The target is an invasion associated locus B family protein from Xanthobacter autotrophicus. Its site combines strands with neighbouring helices and loops. The binder is a 65-residue minibinder. All structures and effects here come from computer modelling, and real binding may differ.

Target sequence: MKFSASPWQKICQEIPERKKQVCVLTQVLGVENQAIAKVDIVEMQDEPKKRINISVPLGMRLQPGLRITLDKDPVNIPFVLCQPIQGGGATCIGDLEVDGSFIAKFRKANAVYLQMVNGTGRTLSLPISNADFGKAYDGPGMDAKVAMEQERKRMEEARAAAQQQEEQGKAALLKKGQELERAKAQGAQ

Starting binder: MSSFFSYFDFIITILRYFLSNNKDASREEREKIIDSLIELYRAVGGEDEVRELRAEAYAIRRRLR

Backbone model:
Amino acid sequence: MKFSASPWQKICQEIPERKKQVCVLTQVLGVENQAIAKVDIVEMQDEPKKRINISVPLGMRLQPGLRITLDKDPVNIPFVLCQPIQGGGATCIGDLEVDGSFIAKFRKANAVYLQMVNGTGRTLSLPISNADFGKAYDGPGMDAKVAMEQERKRMEEARAAAQQQEEQGKAALLKKGQELERAKAQGAQ
Amino acid sequence: MSSFFSYFDFIITILRYFLSNNKDASREEREKIIDSLIELYRAVGGEDEVRELRAEAYAIRRRLR
Repeated sequence: MKFSASPWQKICQEIPERKKQVCVLTQVLGVENQAIAKVDIVEMQDEPKKRINISVPLGMRLQPGLRITLDKDPVNIPFVLCQPIQGGGATCIGDLEVDGSFIAKFRKANAVYLQMVNGTGRTLSLPISNADFGKAYDGPGMDAKVAMEQERKRMEEARAAAQQQEEQGKAALLKKGQELERAKAQGAQ
Repeated sequence: MSSFFSYFDFIITILRYFLSNNKDASREEREKIIDSLIELYRAVGGEDEVRELRAEAYAIRRRLR
């Protein structure tokens, strides 16, 4: 089983009423190159109350909740809702208030895991990478509008690449069909 | 592995942060925060999704009562 974790990325938005930045620090966790969980740490500038918000797929047992283990120190994170996703499917969300002591433990931990209980009662354990956590957390982050524009550009590029790959596949399939017809007419005789 | 970014999900996450950390806030204060975040989303061309965003904010608020 091959696990993956995206770089930690901080994305921030100024909130007009508060004239302060709210930042979301995110890592996406995957198995076999498929995204499985999203871990968000949310904080507002100069506020000690922070939140951890974790999204996982349908099918997890809700009563056990989620757990983040910082080395050997567990933090239980209850599920609060499940919601549909645009395009089909749904996620279930764990959410917990945390503080600066949680951040300090996260920063210095050697091994961090996100744990959940699946429908069969087995515990899934996804490694969280914290090697770049401190640098990302202490950094300025990216403005949310910039992040949105970069994602729009990436989506446009991905669509163009998919169209090119589809056209190449059609050409390859046609060529293979022509080769099979020639081979059939030639070899049958 | 790269992550993709959804401004809609980002706004929902921020809404959840504000509504969860301000349980003692008045209904009026919560509505102002909700309206402000919806206007941020509308300003970036998300007008068609505003109804969906407002419905989600309301659902989050009801669960936090």

## Mutant 1

What follows from swapping binder S to D at position 20 and R to M at 63?

Prediction: Binding is unchanged. D20 forms a salt bridge with target R51 but sits near the like-charged target D95, and binder N21 loses R51. These effects may cancel, and the start remains the working design.

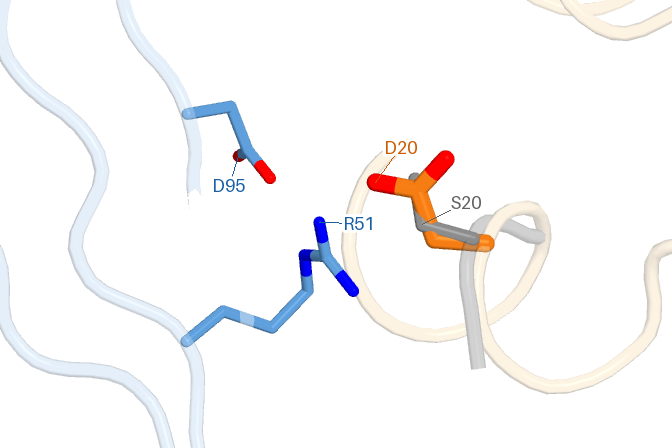
S to D at 20 beside target R51 and D95, with the old side chain gray, the new orange and target residues blue. In every panel, a dashed line is a polar contact in that particular model; the discussion ignores those that don't recur across predictions.

## Mutant 2

How does the binder fare with F to Y at position 5, F to Q at 18, S to A at 20 and L to V at 40?

Prediction: Binding is greatly reduced, and no reliable placement emerges. Binder F18 had rested against target I15, V22 and M44, so polar glutamine may fit poorly, though no swap is isolated.

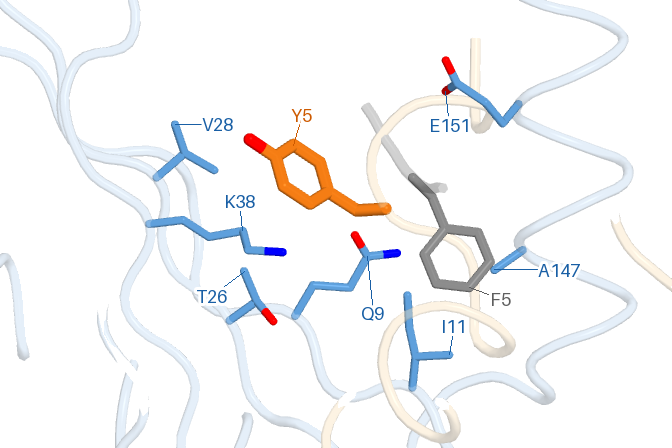
F to Y at 5, overlaid on the earlier pose near target I11, A147 and E151.

## Mutant 3

What does L to Q at binder position 40 do?

Prediction: Binding is improved, and this becomes the working design. Leucine only leaned on target Q13, whereas glutamine's amide hydrogen-bonds to it. That apparently outweighs the loss of binder Y17's hydrogen bonds to the target backbone.

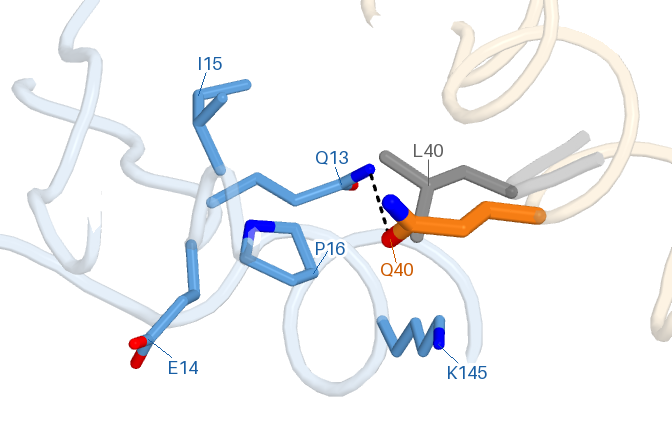
L to Q at 40 near target Q13 and P16.

## Mutant 4

What about D to N at binder position 24?

Prediction: Binding stays about the same. Removing the charge removes a salt bridge with target R18, suggesting this loop contact is dispensable. The swap is not kept.

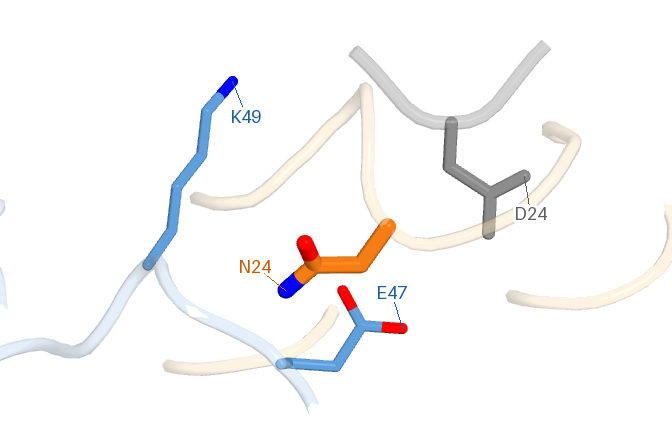
D to N at 24, superimposed near target E47 and K49.

## Mutant 5

What happens with binder M to L at position 1, Y to F at 7, E to D at 29 and L to F at 64?

Prediction: These swaps impair binding. Without a hydroxyl, F7 loses the hydrogen bond to target Q13, and shorter D29 loses the salt bridge to target R18. New packing by L1 and F64 evidently does not compensate.

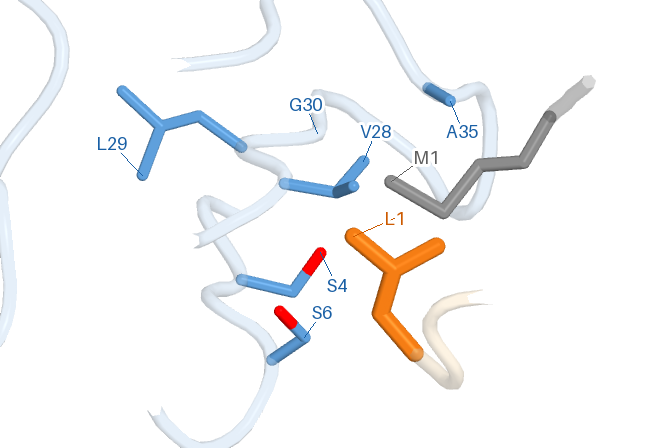
M to L at 1, superimposed near target V28 and L29.

## Mutant 6

How do binder S to A at position 2, F to H at 8, I to D at 14 and R to E at 16 play out?

Prediction: Binding falls sharply, with no dependable bound arrangement. Plausible causes are a charge replacing I14 against nonpolar target V22, and charge reversal at R16, which had hydrogen-bonded to target Q83.

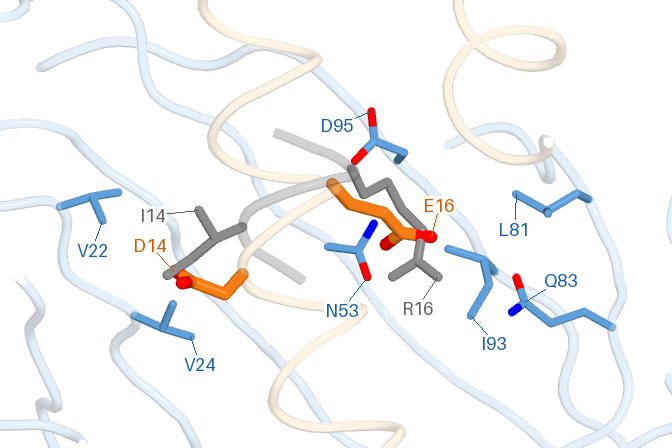
I to D at 14 and R to E at 16, overlaid on the earlier pose near target V22, Q83 and D95.

## Mutant 7

What if binder D to Q at position 9 accompanies D to N at 24?

Prediction: There is no appreciable change in binding. Either residue at 9 only grazes target K38, and N24 again gives up the salt bridge to target R18. Neither swap is kept.

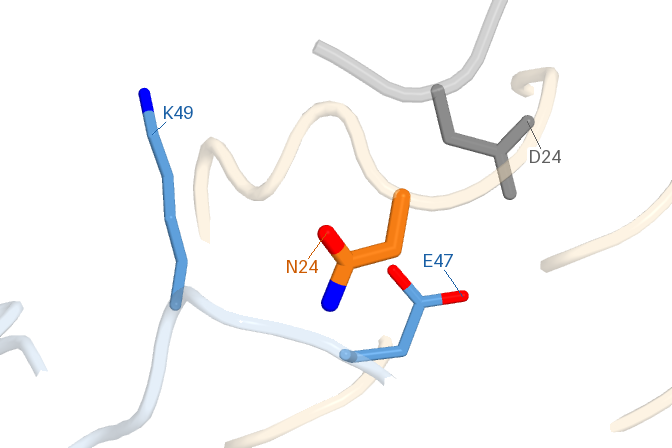
D to N at 24, superimposed beside target E47 and K49.

## Mutant 8

What comes of binder F to E at position 4 and E to T at 56?

Prediction: The pair improves binding and enters the working design. E4 keeps phenylalanine's contact with target R154 and adds a salt bridge, while binder M1 moves onto target I36, A37 and S55. Position 56 remains marginal, making E4 the likelier contributor.

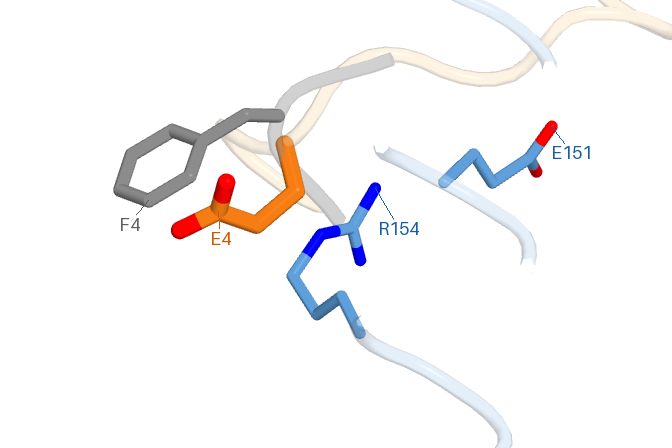
F to E at 4 near target E151 and R154.

## Mutant 9

What is the effect of E to P at binder position 52?

Prediction: Binding is reduced, although E52 only brushed target P84 and Q86. Proline may disturb the binder's third helix. Far along the chain, binder F5 and Y7 lose backbone hydrogen bonds to target R154 and E151.

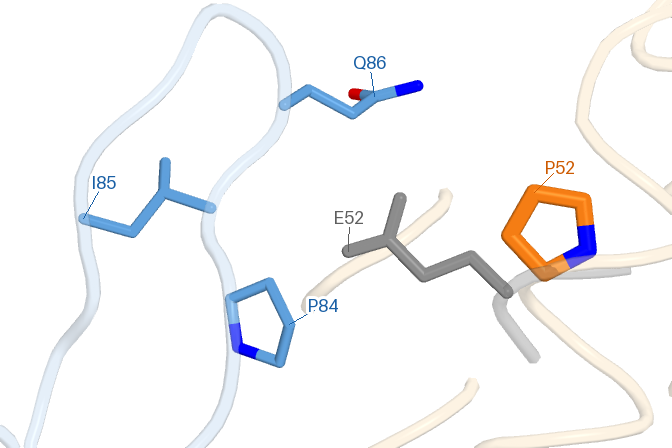
E to P at 52 near target P84, I85 and Q86.

## Mutant 10

How does the binder respond to S to N at position 6, F to V at 10, L to W at 37 and R to L at 63?

Prediction: Binding is much reduced, and the binder shifts. Small V10 loses phenylalanine's contacts with target C12, Q13 and A144, and L63 loses a hydrogen bond to target V80's backbone. W37 gains one to target Q13, apparently too little to compensate.

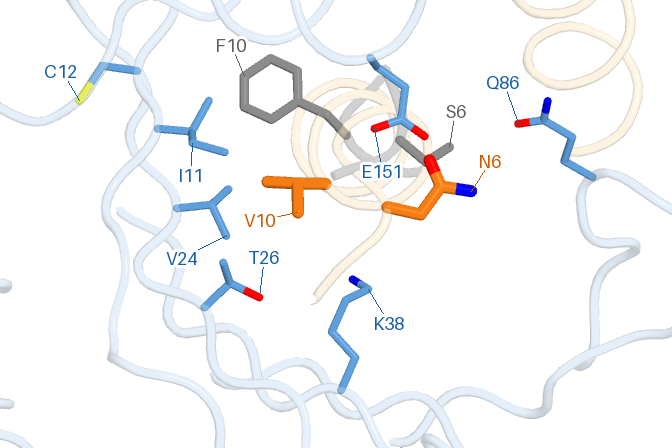
F to V at 10 and S to N at 6 near target I11, V24 and E151.

## Mutant 11

What results from binder F to M at position 18, S to A at 20, R to D at 27 and S to E at 36?

Prediction: Binding is improved, and all four join the working design. Flexible M18 retains target I15 and M44 and also reaches target R18. E36 forms a salt bridge with that arginine, despite nearby target E17. A20 still touches target R51, and D27 makes no lasting contact. Individual contributions are unresolved.

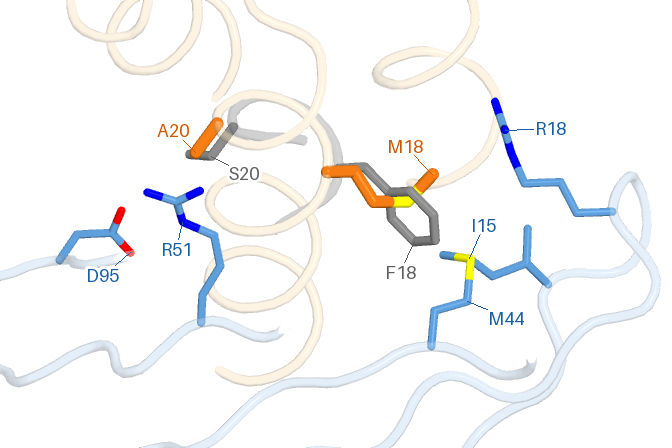
F to M at 18 and S to A at 20 near target I15, R18, M44 and R51.

## Mutant 12

Where do binder E to M at position 4, F to L at 5, F to G at 8 and R to E at 62 lead?

Prediction: They impair binding. M4 cannot form the salt bridge with target R154, L5 loosens its hold on target I11 and A147, and G8 has no side chain to reach target Q86. Any of these losses could matter.

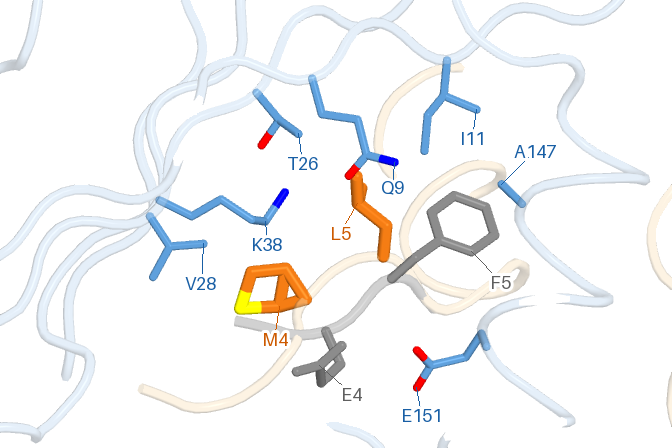
E to M at 4 and F to L at 5 near target I11, K38 and A147.

## Mutant 13

What about binder Y to K at position 17, E to R at 29, I to T at 33 and I to F at 60?

Prediction: Binding drops steeply. K17 gains a salt bridge to target E47 but loses tyrosine's hydrogen bonds to the backbone of target M44 and K49. Beside target R18, R29 turns attraction into likely repulsion. Added contacts from T33 and F60 do not rescue the mutant.

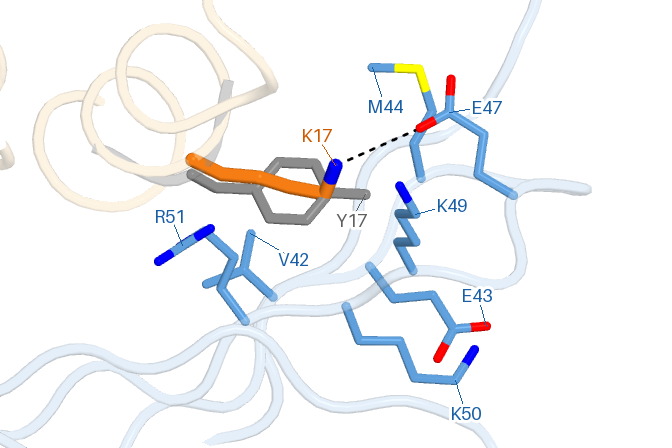
Y to K at 17 near target M44, E47 and K49.

## Mutant 14

What does Y to P at binder position 7 do?

Prediction: This single swap severely impairs binding. Proline still touches target M148 but loses the hydrogen bonds to target Q13 and E151. It lacks both a hydroxyl and a backbone NH. Since an earlier improvement came despite losing the Q13 bond, the backbone change may matter more.

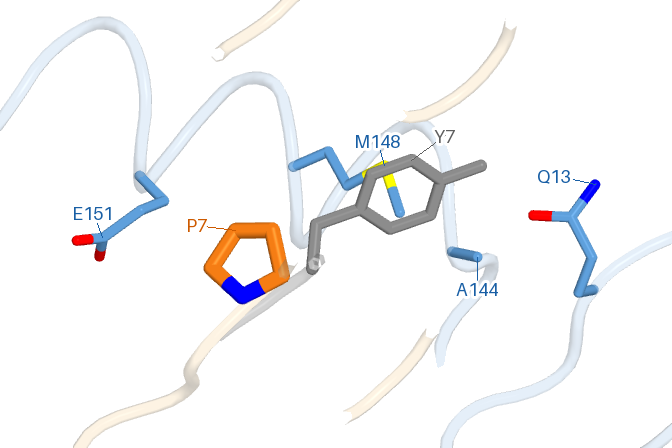
Y to P at 7 near target Q13, M148 and E151.

## Mutant 15

What follows from binder S to G at position 3 and E to W at 4?

Prediction: Binding is reduced. W4 packs broadly, including against target I11, M142 and A147, but the salt bridge to target R154 disappears. G3 leaves target V28, and binder M1 loses target A35, I36 and A37. The bulky ring may rearrange the binder's opening loop.

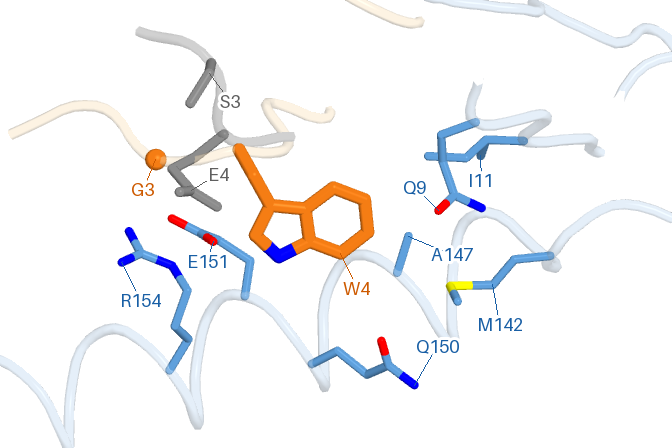
S to G at 3 and E to W at 4 near target I11, A147 and R154.

## What this target wants

Mutant 11 is the best design, carrying the swaps of mutants 3, 8 and 11. Its predicted binding is far better than the start's, with a confidently modelled interface.

Final binder: MSSEFSYFDFIITILRYMLANNKDASDEEREKIIDELIEQYRAVGGEDEVRELRATAYAIRRRLR

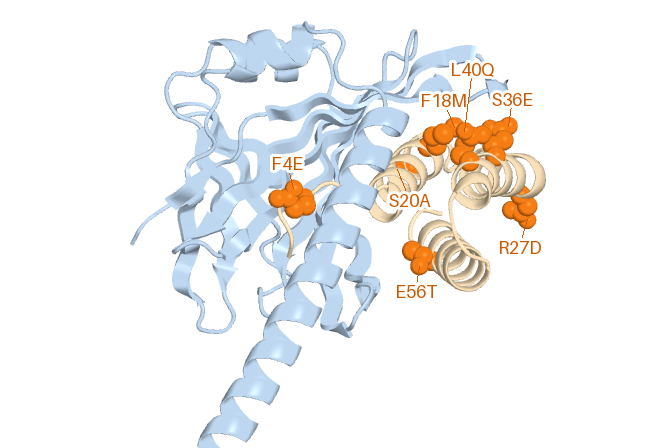
The final complex, with the target pale blue, the binder pale orange and side chains differing from the start as orange spheres.

The predictions favor an interface carried by the binder's opening loop and first helix. Aromatic F5 and F10 cover target I11 and its neighbours, while nonpolar I14 and M18 meet target V22, I15 and M44. Y7 and Y17 combine packing with hydrogen bonds, and R16 bonds to target N53 and Q83. Around this core, they favor glutamine at 40 for target Q13, glutamate at 4 for target R154, and glutamates at 29 and 36 for target R18.

They disfavor proline at binder positions 7 and 52. Less certainly, because those swaps came in groups, they argue against shrinking F5 or F10, replacing Y17 with lysine, putting polar residues at 14 or 18, and facing target R18 with positive charge.